# Mutating a nanobody against an acidic helical surface

A protein surface crowded with carboxylates is well hydrated, and a binder must make up for the water it displaces while finding the few nonpolar patches between the charges. Such a site lies on the target here, a LACTB2 winged helix domain-containing protein from Chloroflexota. All structures and binding outcomes below are computed, not measured.

Target sequence: MVAGHGEIYTATEKADAAIEYTIERLESILEGIREALDDGKARTAGEVLKIVADAQGVQIQALPQYVLYNTTVQSALSTLYQRGEIYPLFQDNSLAWSRSQ

Starting nanobody: EVQLVESGGGLVQPGGSLRLSCAASGRTFLIIAMGWYRQAPGKGRELVAGIKRFTGRTGYADSVKGRFTISRDNAKNTLYLQMNSLRPEDTAVYYCAFLRKGYSLGGPGDYYYWGQGTLVTVSS

Predicted starting complex, target first:
């Protein structure tokens, strides 16, 4: 490996790999939400979060960690809603998400 | 890339039990389902049991319902098949399979990773 050329090539490969890793993680969260709602049962964001976090091996042990993870899940839910894949269901001032309606 | 290694096959008498294991390694972010398939001599490969990655919801071929149980251990990245009340017609090579979801914006479609298989023989 030529140091200058190899370093530039390696930096580009690392950047591409990091982008692909991020894309795959986001796609995984979207798939997790789709699956969590596939059985016809409406679920709250908290229920969906637990399903996805458990499957990804995420251990939430502090409030800042929860806030960050919840923000990610809420953004993914919003994405699926904007794409017309899930719908809100309101009952008793509670919001649940569903694949139906 | 995902690599799958099955183990736990062998010779067992009718009515016996076996537990198959499938150790997975590699990047599993887009794995959405895992399962066991089997192929008897002269027959096609058939789905035996599947489990959804996120919910753990399971499904079974009618021929094995009530006798076989699929499960997974996320910490060990291992898939299991508990086979009870084995019958001669369960004789087959058993394969572990992991289904990778394709990207929604192009690239390869959905595809399976397969192990090399483990032989189960049920005979007197």
């Amino acid at each position: 490996m030529v140091a200058g050329h190899g370093e530039i090539y390696t930096a580009t490969e690392k950047a591409d790999a990091a982008i692909e890793y991020t894309i795959e993680r986001l796609e995984s969260i979207l798939e997790g939400i789709r699956e969590a709602l596939d059985d016809g049962k409406a679920r709250t964001a908290g229920e969906v979060l637990k399903i996805v976090a458990d499957a990804q091996g995420v251990q939430i042990q502090a409030l800042p960690q929860y806030v960050l993870y919840n923000t990610t899940v809420q953004s993914a839910l919003s994405t699926l809603y904007q794409r017309g894949e899930i719908y809100p269901l309101f009952q008793d001032n509670s919001l649940a998400w569903s694949r139906s309606q | 890339e995902v690599q799958l290694v099955e183990s736990g096959g062998g010779l067992v008498q009718p009515g016996g039990s076996l537990r198959l294991s499938c150790a997975a390694s590699g990047r599993t972010f887009l794995i959405i389902a895992m399962g066991w398939y089997r192929q008897a001599p002269g027959k096609g490969r058939e789905l035996v049991a599947g489990i959804k990655r996120f919910t753990g919801r399971t499904g079974y071929a009618d021929s094995v319902k009530g006798r076989f149980t699929i499960s997974r251990d996320n910490a060990k990245n291992t898939l299991y098949l508990q086979m009870n009340s084995l019958r001669p017609e369960d004789t087959a090579v058993y394969y572990c399979a992991f289904l990778r979801k394709g990207y929604s914006l192009g690239g390869p479609g959905d595809y399976y990773y397969w192990g090399q298989g483990t032989l189960v023989t049920v005979s007197s």

Numbering is sequential along each chain and follows no antibody scheme. Mutations are always in the binder, and each round is compared with the parent sequence, the best design up to that point.

## 1. G102R + Y103R

In CDR3, G102 makes no lasting contact, while Y103 rests against target E24 and hydrogen-bonds to it. The pair appears to improve predicted binding and is carried forward. R103 forms salt bridges with target E20 and E24, and binder S104 gains a backbone hydrogen bond to target E27. R102 has no stable partner in this model. Added positive charge probably suits the glutamate-rich helix, although the two mutations cannot be credited separately.

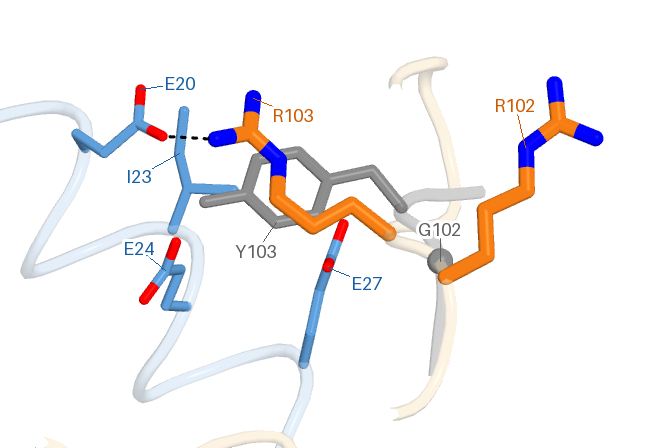
Y103R and G102R near target E20, I23, E24 and E27, with old side chains gray, new ones orange and target residues blue. Dashes in these pictures mark polar contacts in a single prediction; the discussion ignores those that don't recur across predictions.

## 2. F29V + I32V + K101R + G107R

In CDR1, F29 lies against target Y21, E24 and R25, with a backbone hydrogen bond to S28. Binder I32 and K101 both touch target E31, and G107 has no partner. With these mutations, predicted binding moves upward, and all are retained.

V29 gives up target Y21 but keeps the other contacts, V32 and R101 still meet target E31, and R107 stays free. Binder R103 trades its bridge with target E20 for one with E31, near the like-charged R34. Binder R100 loses its bridge to target E24, and L30 leaves target E27. Smaller side chains and extra positive charge may allow a better fit, but no mutation is isolated.

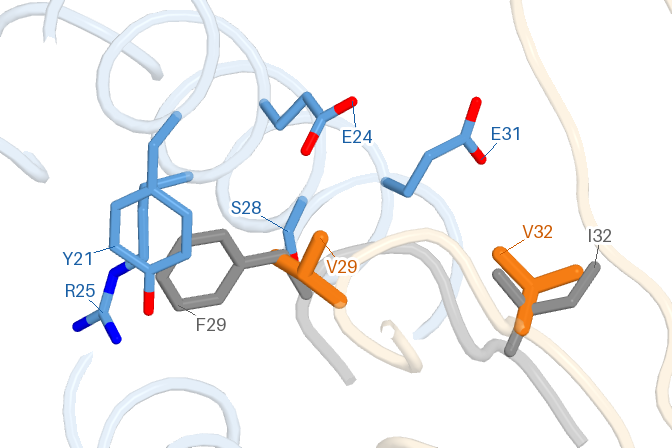
F29V and I32V with target Y21, E24, R25, S28 and E31.

## 3. S104N + Y111T

Neither CDR3 residue holds a lasting target contact in the current parent sequence. Should the binder carry both mutations, its affinity is predicted to rise, so they are kept. N104 and T111 do not engage the target either, and the contacts leave the gain unexplained.

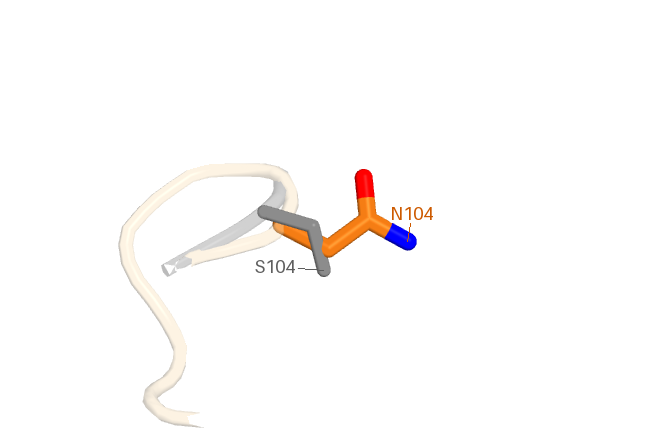
S104N, with no target residue close enough to be drawn.

## 4. R27H + L30V + T55I + R101Q

Binder R27 forms a salt bridge with target E24, which L30 also touches. T55 in CDR2 hydrogen-bonds to target E35 through both backbone and side chain, and R101 leans on target E31. Judged against the parent sequence, the set confers greatly diminished predicted binding and is discarded.

H27 touches target Y21 and offers E24 a hydrogen bond in place of the salt bridge. V30 still meets target E24, whereas Q101 only grazes target E27 and E31. I55 reaches target A36 and I51 but lacks the hydroxyl for E35, and nearby binder R57 loses its hydrogen bond to the target E35 backbone. The loss of charge and polar bonds plausibly outweighs the new nonpolar contact.

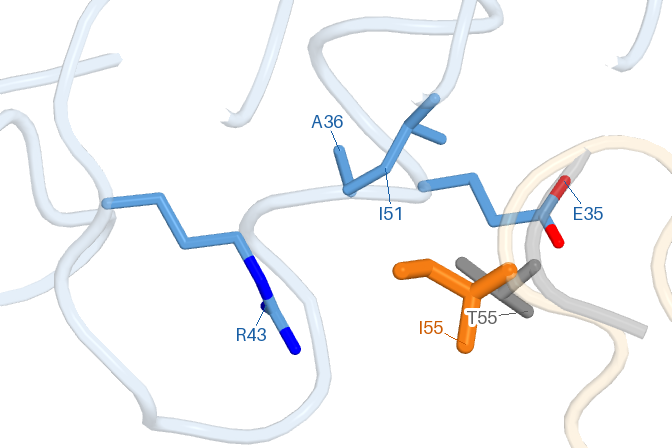
T55I with target E35, A36, R43 and I51.

## 5. V29L + R57G

V29 sits against target E24 and R25. R57 in CDR2 hydrogen-bonds to the target E35 backbone and forms a salt bridge with D39, close to R43. The pair appears to impair predicted binding severely and is not kept. L29 adds contact with target Y21 and S28, while G57 engages nothing. Removal of the arginine's polar bonds is the likelier cause.

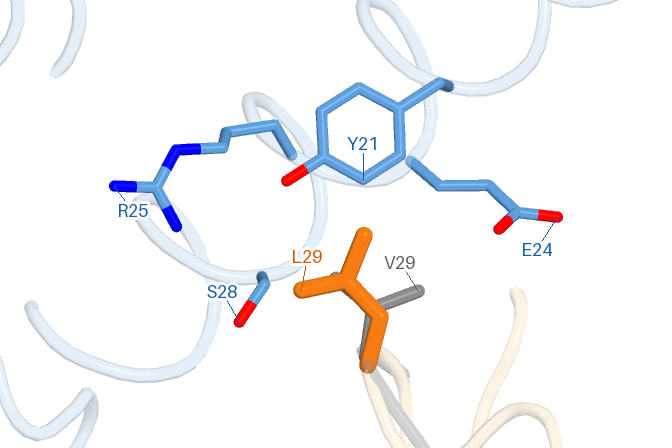
V29L with target Y21, E24, R25 and S28.

## 6. V29R + L30Q

Both original side chains give target E24 nonpolar contact, and V29 also meets target R25. Predicted binding goes down with this pair, and the parent sequence stands. R29 bridges to target E24 and touches Y21, Q30 hydrogen-bonds to target E27, and binder R27 gains a bridge to target E20. These additions may not repay the cost of desolvating polar groups where aliphatic ones sat.

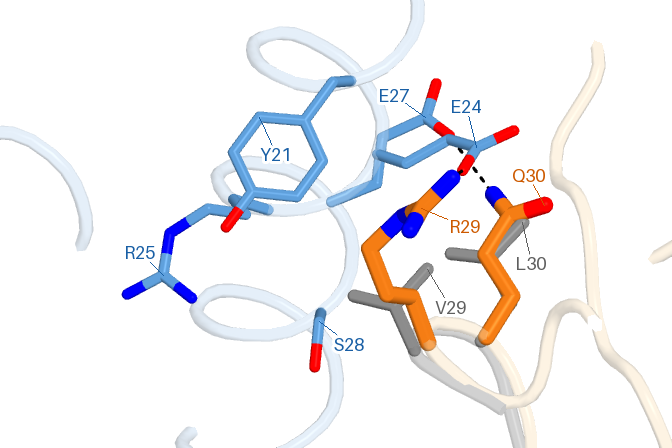
V29R and L30Q with target Y21, E24, R25, E27 and S28.

## 7. G56H + R103T

G56 only brushes target E35, while R103 lies along target E31 and R34 and forms a salt bridge with E31. If the binder carries both mutations, its affinity is expected to fall, and they are dropped. H56 remains peripheral. T103 hydrogen-bonds to target E31 and, through backbone, to E27, while binder N104 and L105 gain contacts with the same helix. A short neutral side chain seems an incomplete substitute for the ion pair.

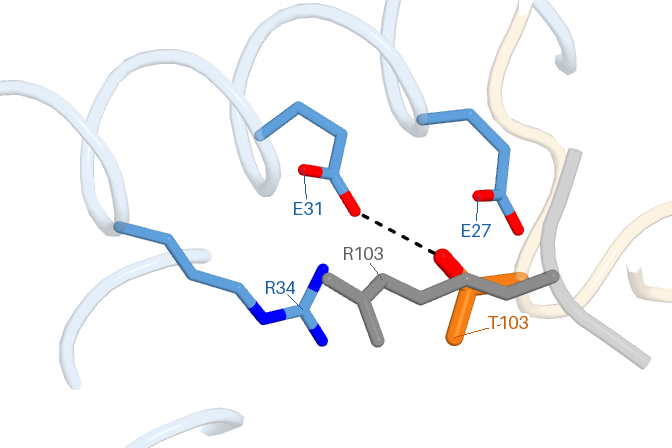
R103T with target E27, E31 and R34.

## 8. L30F + R57K

L30 touches target E24, and R57 links the target E35 backbone with D39. Relative to the parent sequence, the pair weakens predicted binding and is set aside. F30 extends to target E27, and binder R102 switches its salt bridge from target E24 to E27. K57 keeps the charge but holds no lasting contact, suggesting that the reach and hydrogen-bonding geometry of the guanidinium group matter here.

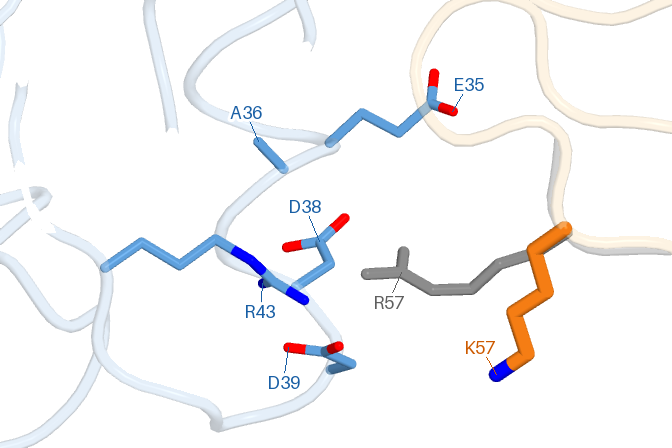
R57K with target E35, A36, D38, D39 and R43.

## 9. R53G + R57K

R53 in CDR2 skims target S28, E35, A55 and Q56, while R57 bonds to target E35 and D39. These mutations appear to impair predicted binding greatly and are rejected. The model yields no reliable placement of the binder, so new contacts cannot be read. R57K did less harm alongside L30F, hinting that R53 supplies useful charge or loop support despite its light contact.

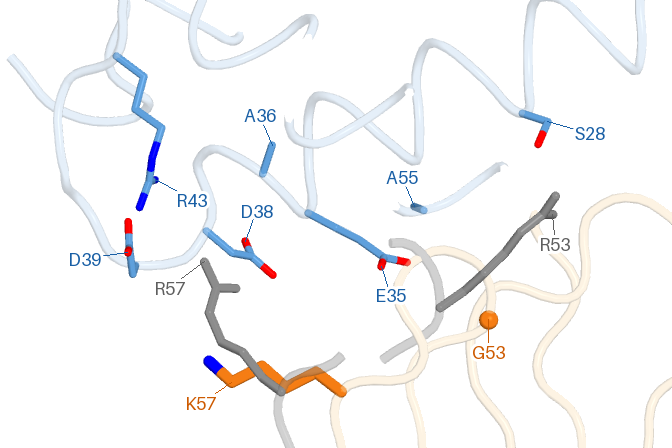
R57K and R53G with target S28, E35, A36, D38, D39, R43 and A55.

## 10. G56K + R103Y

G56 lies at the fringe of target E35, and R103 pairs with target E31 beside R34. The direction of predicted binding is downward, and the parent sequence is unchanged. K56 hardly engages the target. Y103 touches only target R34, while binder R101 takes up a salt bridge with target E31. Net charge is preserved, so the placement of that charge probably matters, though K56 may share the blame.

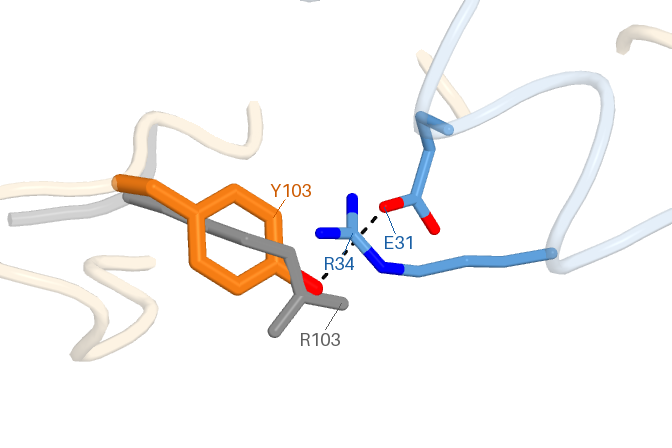
R103Y with target E31 and R34.

## 11. R27P + L30E

Both CDR1 residues meet target E24, R27 through a salt bridge and L30 through nonpolar contact. Should the binder carry this pair, its predicted affinity falls steeply, so it is not adopted. P27 has no partner, and E30 places a carboxylate beside target E24 and E27. Lost attraction and added repulsion likely outweigh new hydrogen bonds between binder N104 and target E27.

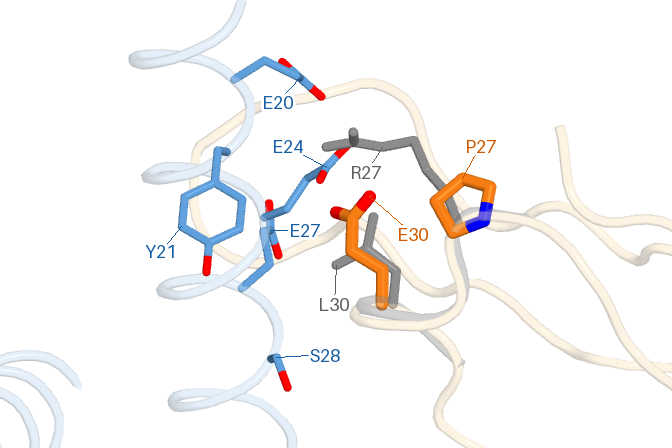
L30E and R27P with target E20, Y21, E24, E27 and S28.

## 12. V29F + L30G + F54Y + D110G

V29 and L30 flank target E24, and D110 has no target partner. The F54 ring in CDR2 nestles among target E31, G32, E35, V52 and A55. Judged against the parent sequence, the set confers far weaker predicted binding and is discarded. No trustworthy complex emerges. Disturbing CDR1 and CDR2 together may be responsible, but the cause cannot be assigned.

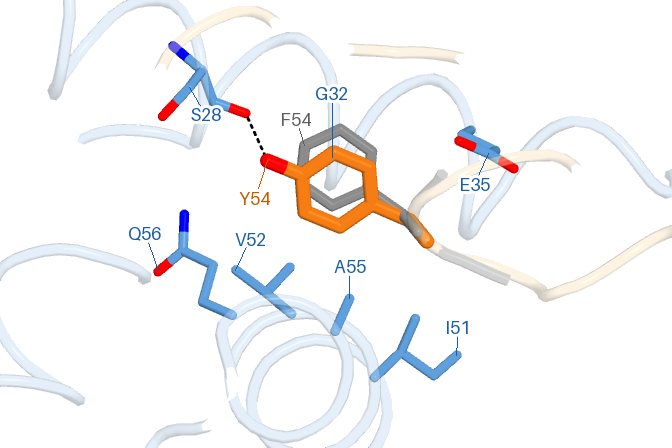
F54Y with target S28, G32, E35, I51, V52, A55 and Q56.

## 13. F54Y + T55I

F54 covers the patch around target G32, V52 and A55, while T55 hydrogen-bonds to target E35. The pair appears to impair predicted binding and is not retained. Y54 adds hydrogen bonds to target S28 but leaves E31. As in round 4, I55 gains target A36 and I51 while losing a side-chain bond to E35, and binder R57 releases the target E35 backbone. This recurrence suggests that threonine helps organize the bonding around that glutamate.

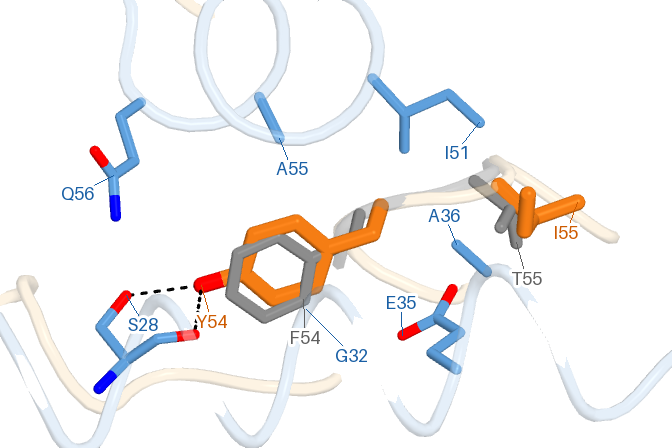
F54Y and T55I with target S28, G32, E35, A36, I51, A55 and Q56.

## 14. V32Y + R53G + R57Y + R101K

V32 and R101 touch target E31, R53 makes only glancing contacts, and R57 bonds to target E35 and D39. Predicted binding drops sharply, and the parent sequence remains. The binder cannot be positioned with confidence, as in the earlier variant altering both R53 and R57. Loss of these arginines is a plausible cause, as is crowding by Y32.

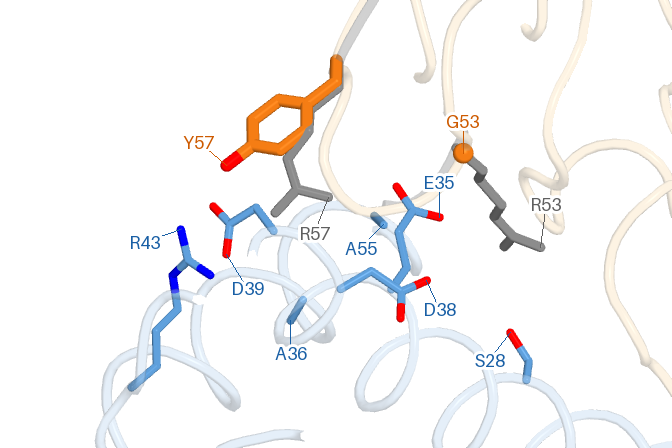
R57Y and R53G, laid onto the earlier design's pose, with target S28, E35, A36, D38, D39, R43 and A55.

## 15. R27E + R101M

R27 pairs with target E24, and R101 lies along target E31. With both mutations, the binder is expected to lose much of its affinity, and neither is kept. Binder E27 finds no partner, while M101 touches target E27 and E31. Binder R102 loses its bridge to target E24, and R103 its close fit against target E31 and R34. Making these loops more negative probably loosens their hold on the acidic helix.

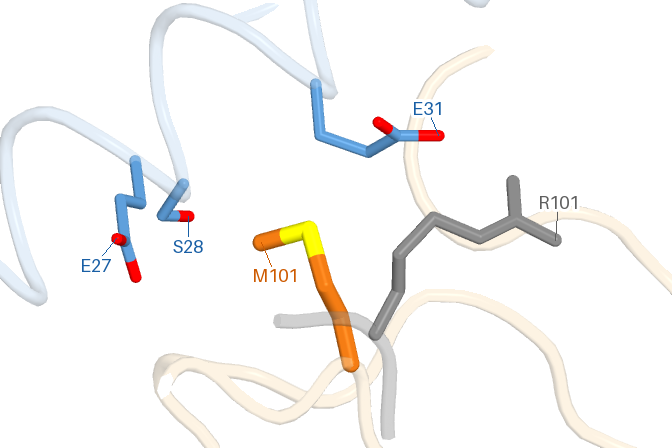
R101M with target E27, S28 and E31.

## 16. V29D + R57G

V29 rests against target E24 and R25, and R57 spans target E35 and D39. Compared with the parent sequence, the pair greatly diminishes predicted binding and is rejected. D29 keeps the backbone hydrogen bond to target S28 but brings like charge close to E24, and G57 again makes no contact. Both may contribute, although R57G also accompanies a large loss when position 29 is leucine.

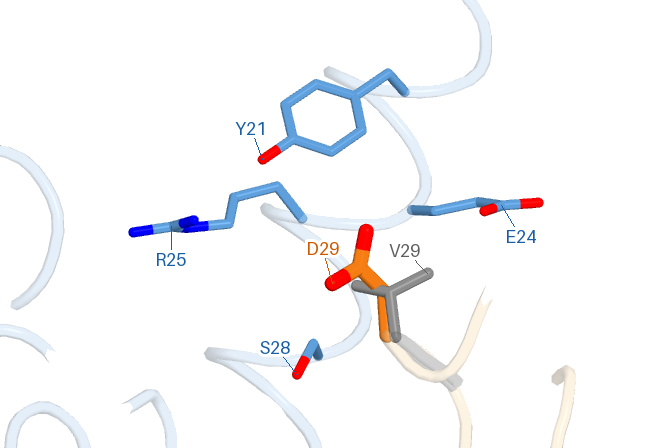
V29D with target Y21, E24, R25 and S28.

## 17. F54I + R101S

F54 lies over target G32, V52 and A55, and both it and R101 touch target E31. The pair appears to impair predicted binding severely and is dropped. No dependable binding geometry is obtained. Branched isoleucine may fit poorly where a flat ring lay, and serine lacks arginine's length and charge, but their effects are not separated.

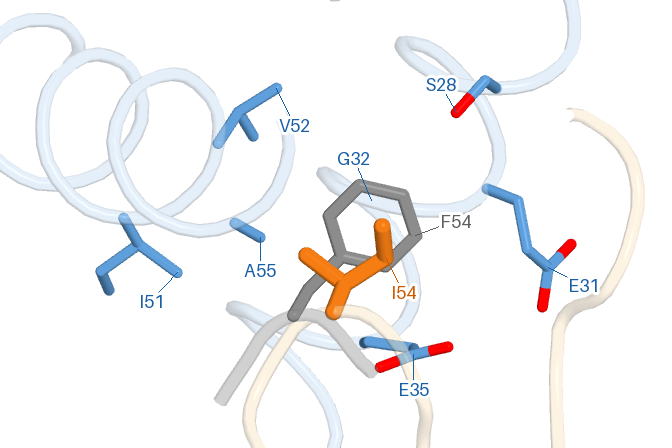
F54I with target S28, E31, G32, E35, I51, V52 and A55.

## The best design and what the target favors

The best design is that of round 3, carrying F29V + I32V + K101R + G102R + Y103R + S104N + G107R + Y111T. It has a confidently modelled interface and is predicted to bind far better than the starting nanobody.

Final sequence: EVQLVESGGGLVQPGGSLRLSCAASGRTVLIVAMGWYRQAPGKGRELVAGIKRFTGRTGYADSVKGRFTISRDNAKNTLYLQMNSLRPEDTAVYYCAFLRRRRNLGRPGDTYYWGQGTLVTVSS

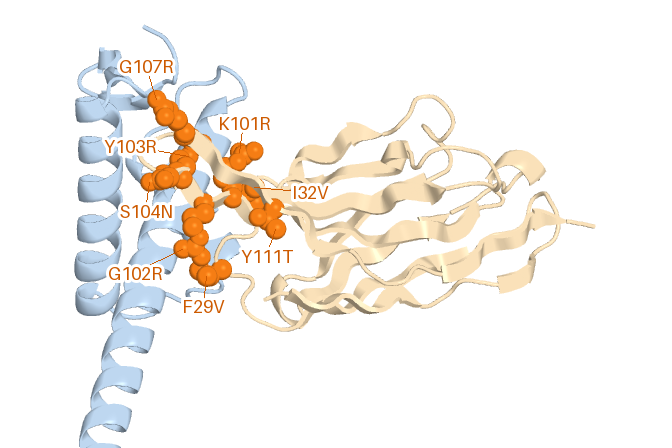
The whole final complex, with the target pale blue, the binder pale orange and side chains that differ from the start as orange spheres.

Because mutations always come in groups, preferences at single positions are inferences. The predictions favor arginines placed along the target's acidic surface: binder R27 and R102 at target E24, R101 and R103 at target E31, and R57 at target D39 and the E35 backbone. Binder R53 also seems worth keeping.

Between these charges, they favor aliphatic V29, L30 and V32 against the helix, phenylalanine at binder position 54 over target G32, V52 and A55, and the T55 hydroxyl at target E35. They disfavor acidic residues at binder positions 27, 29 and 30, polar replacement of V29 and L30 together, and exchange of the interface arginines, even for lysine at position 57. Extra contacts alone are a poor guide, since several variants gain them and are still predicted to bind less well.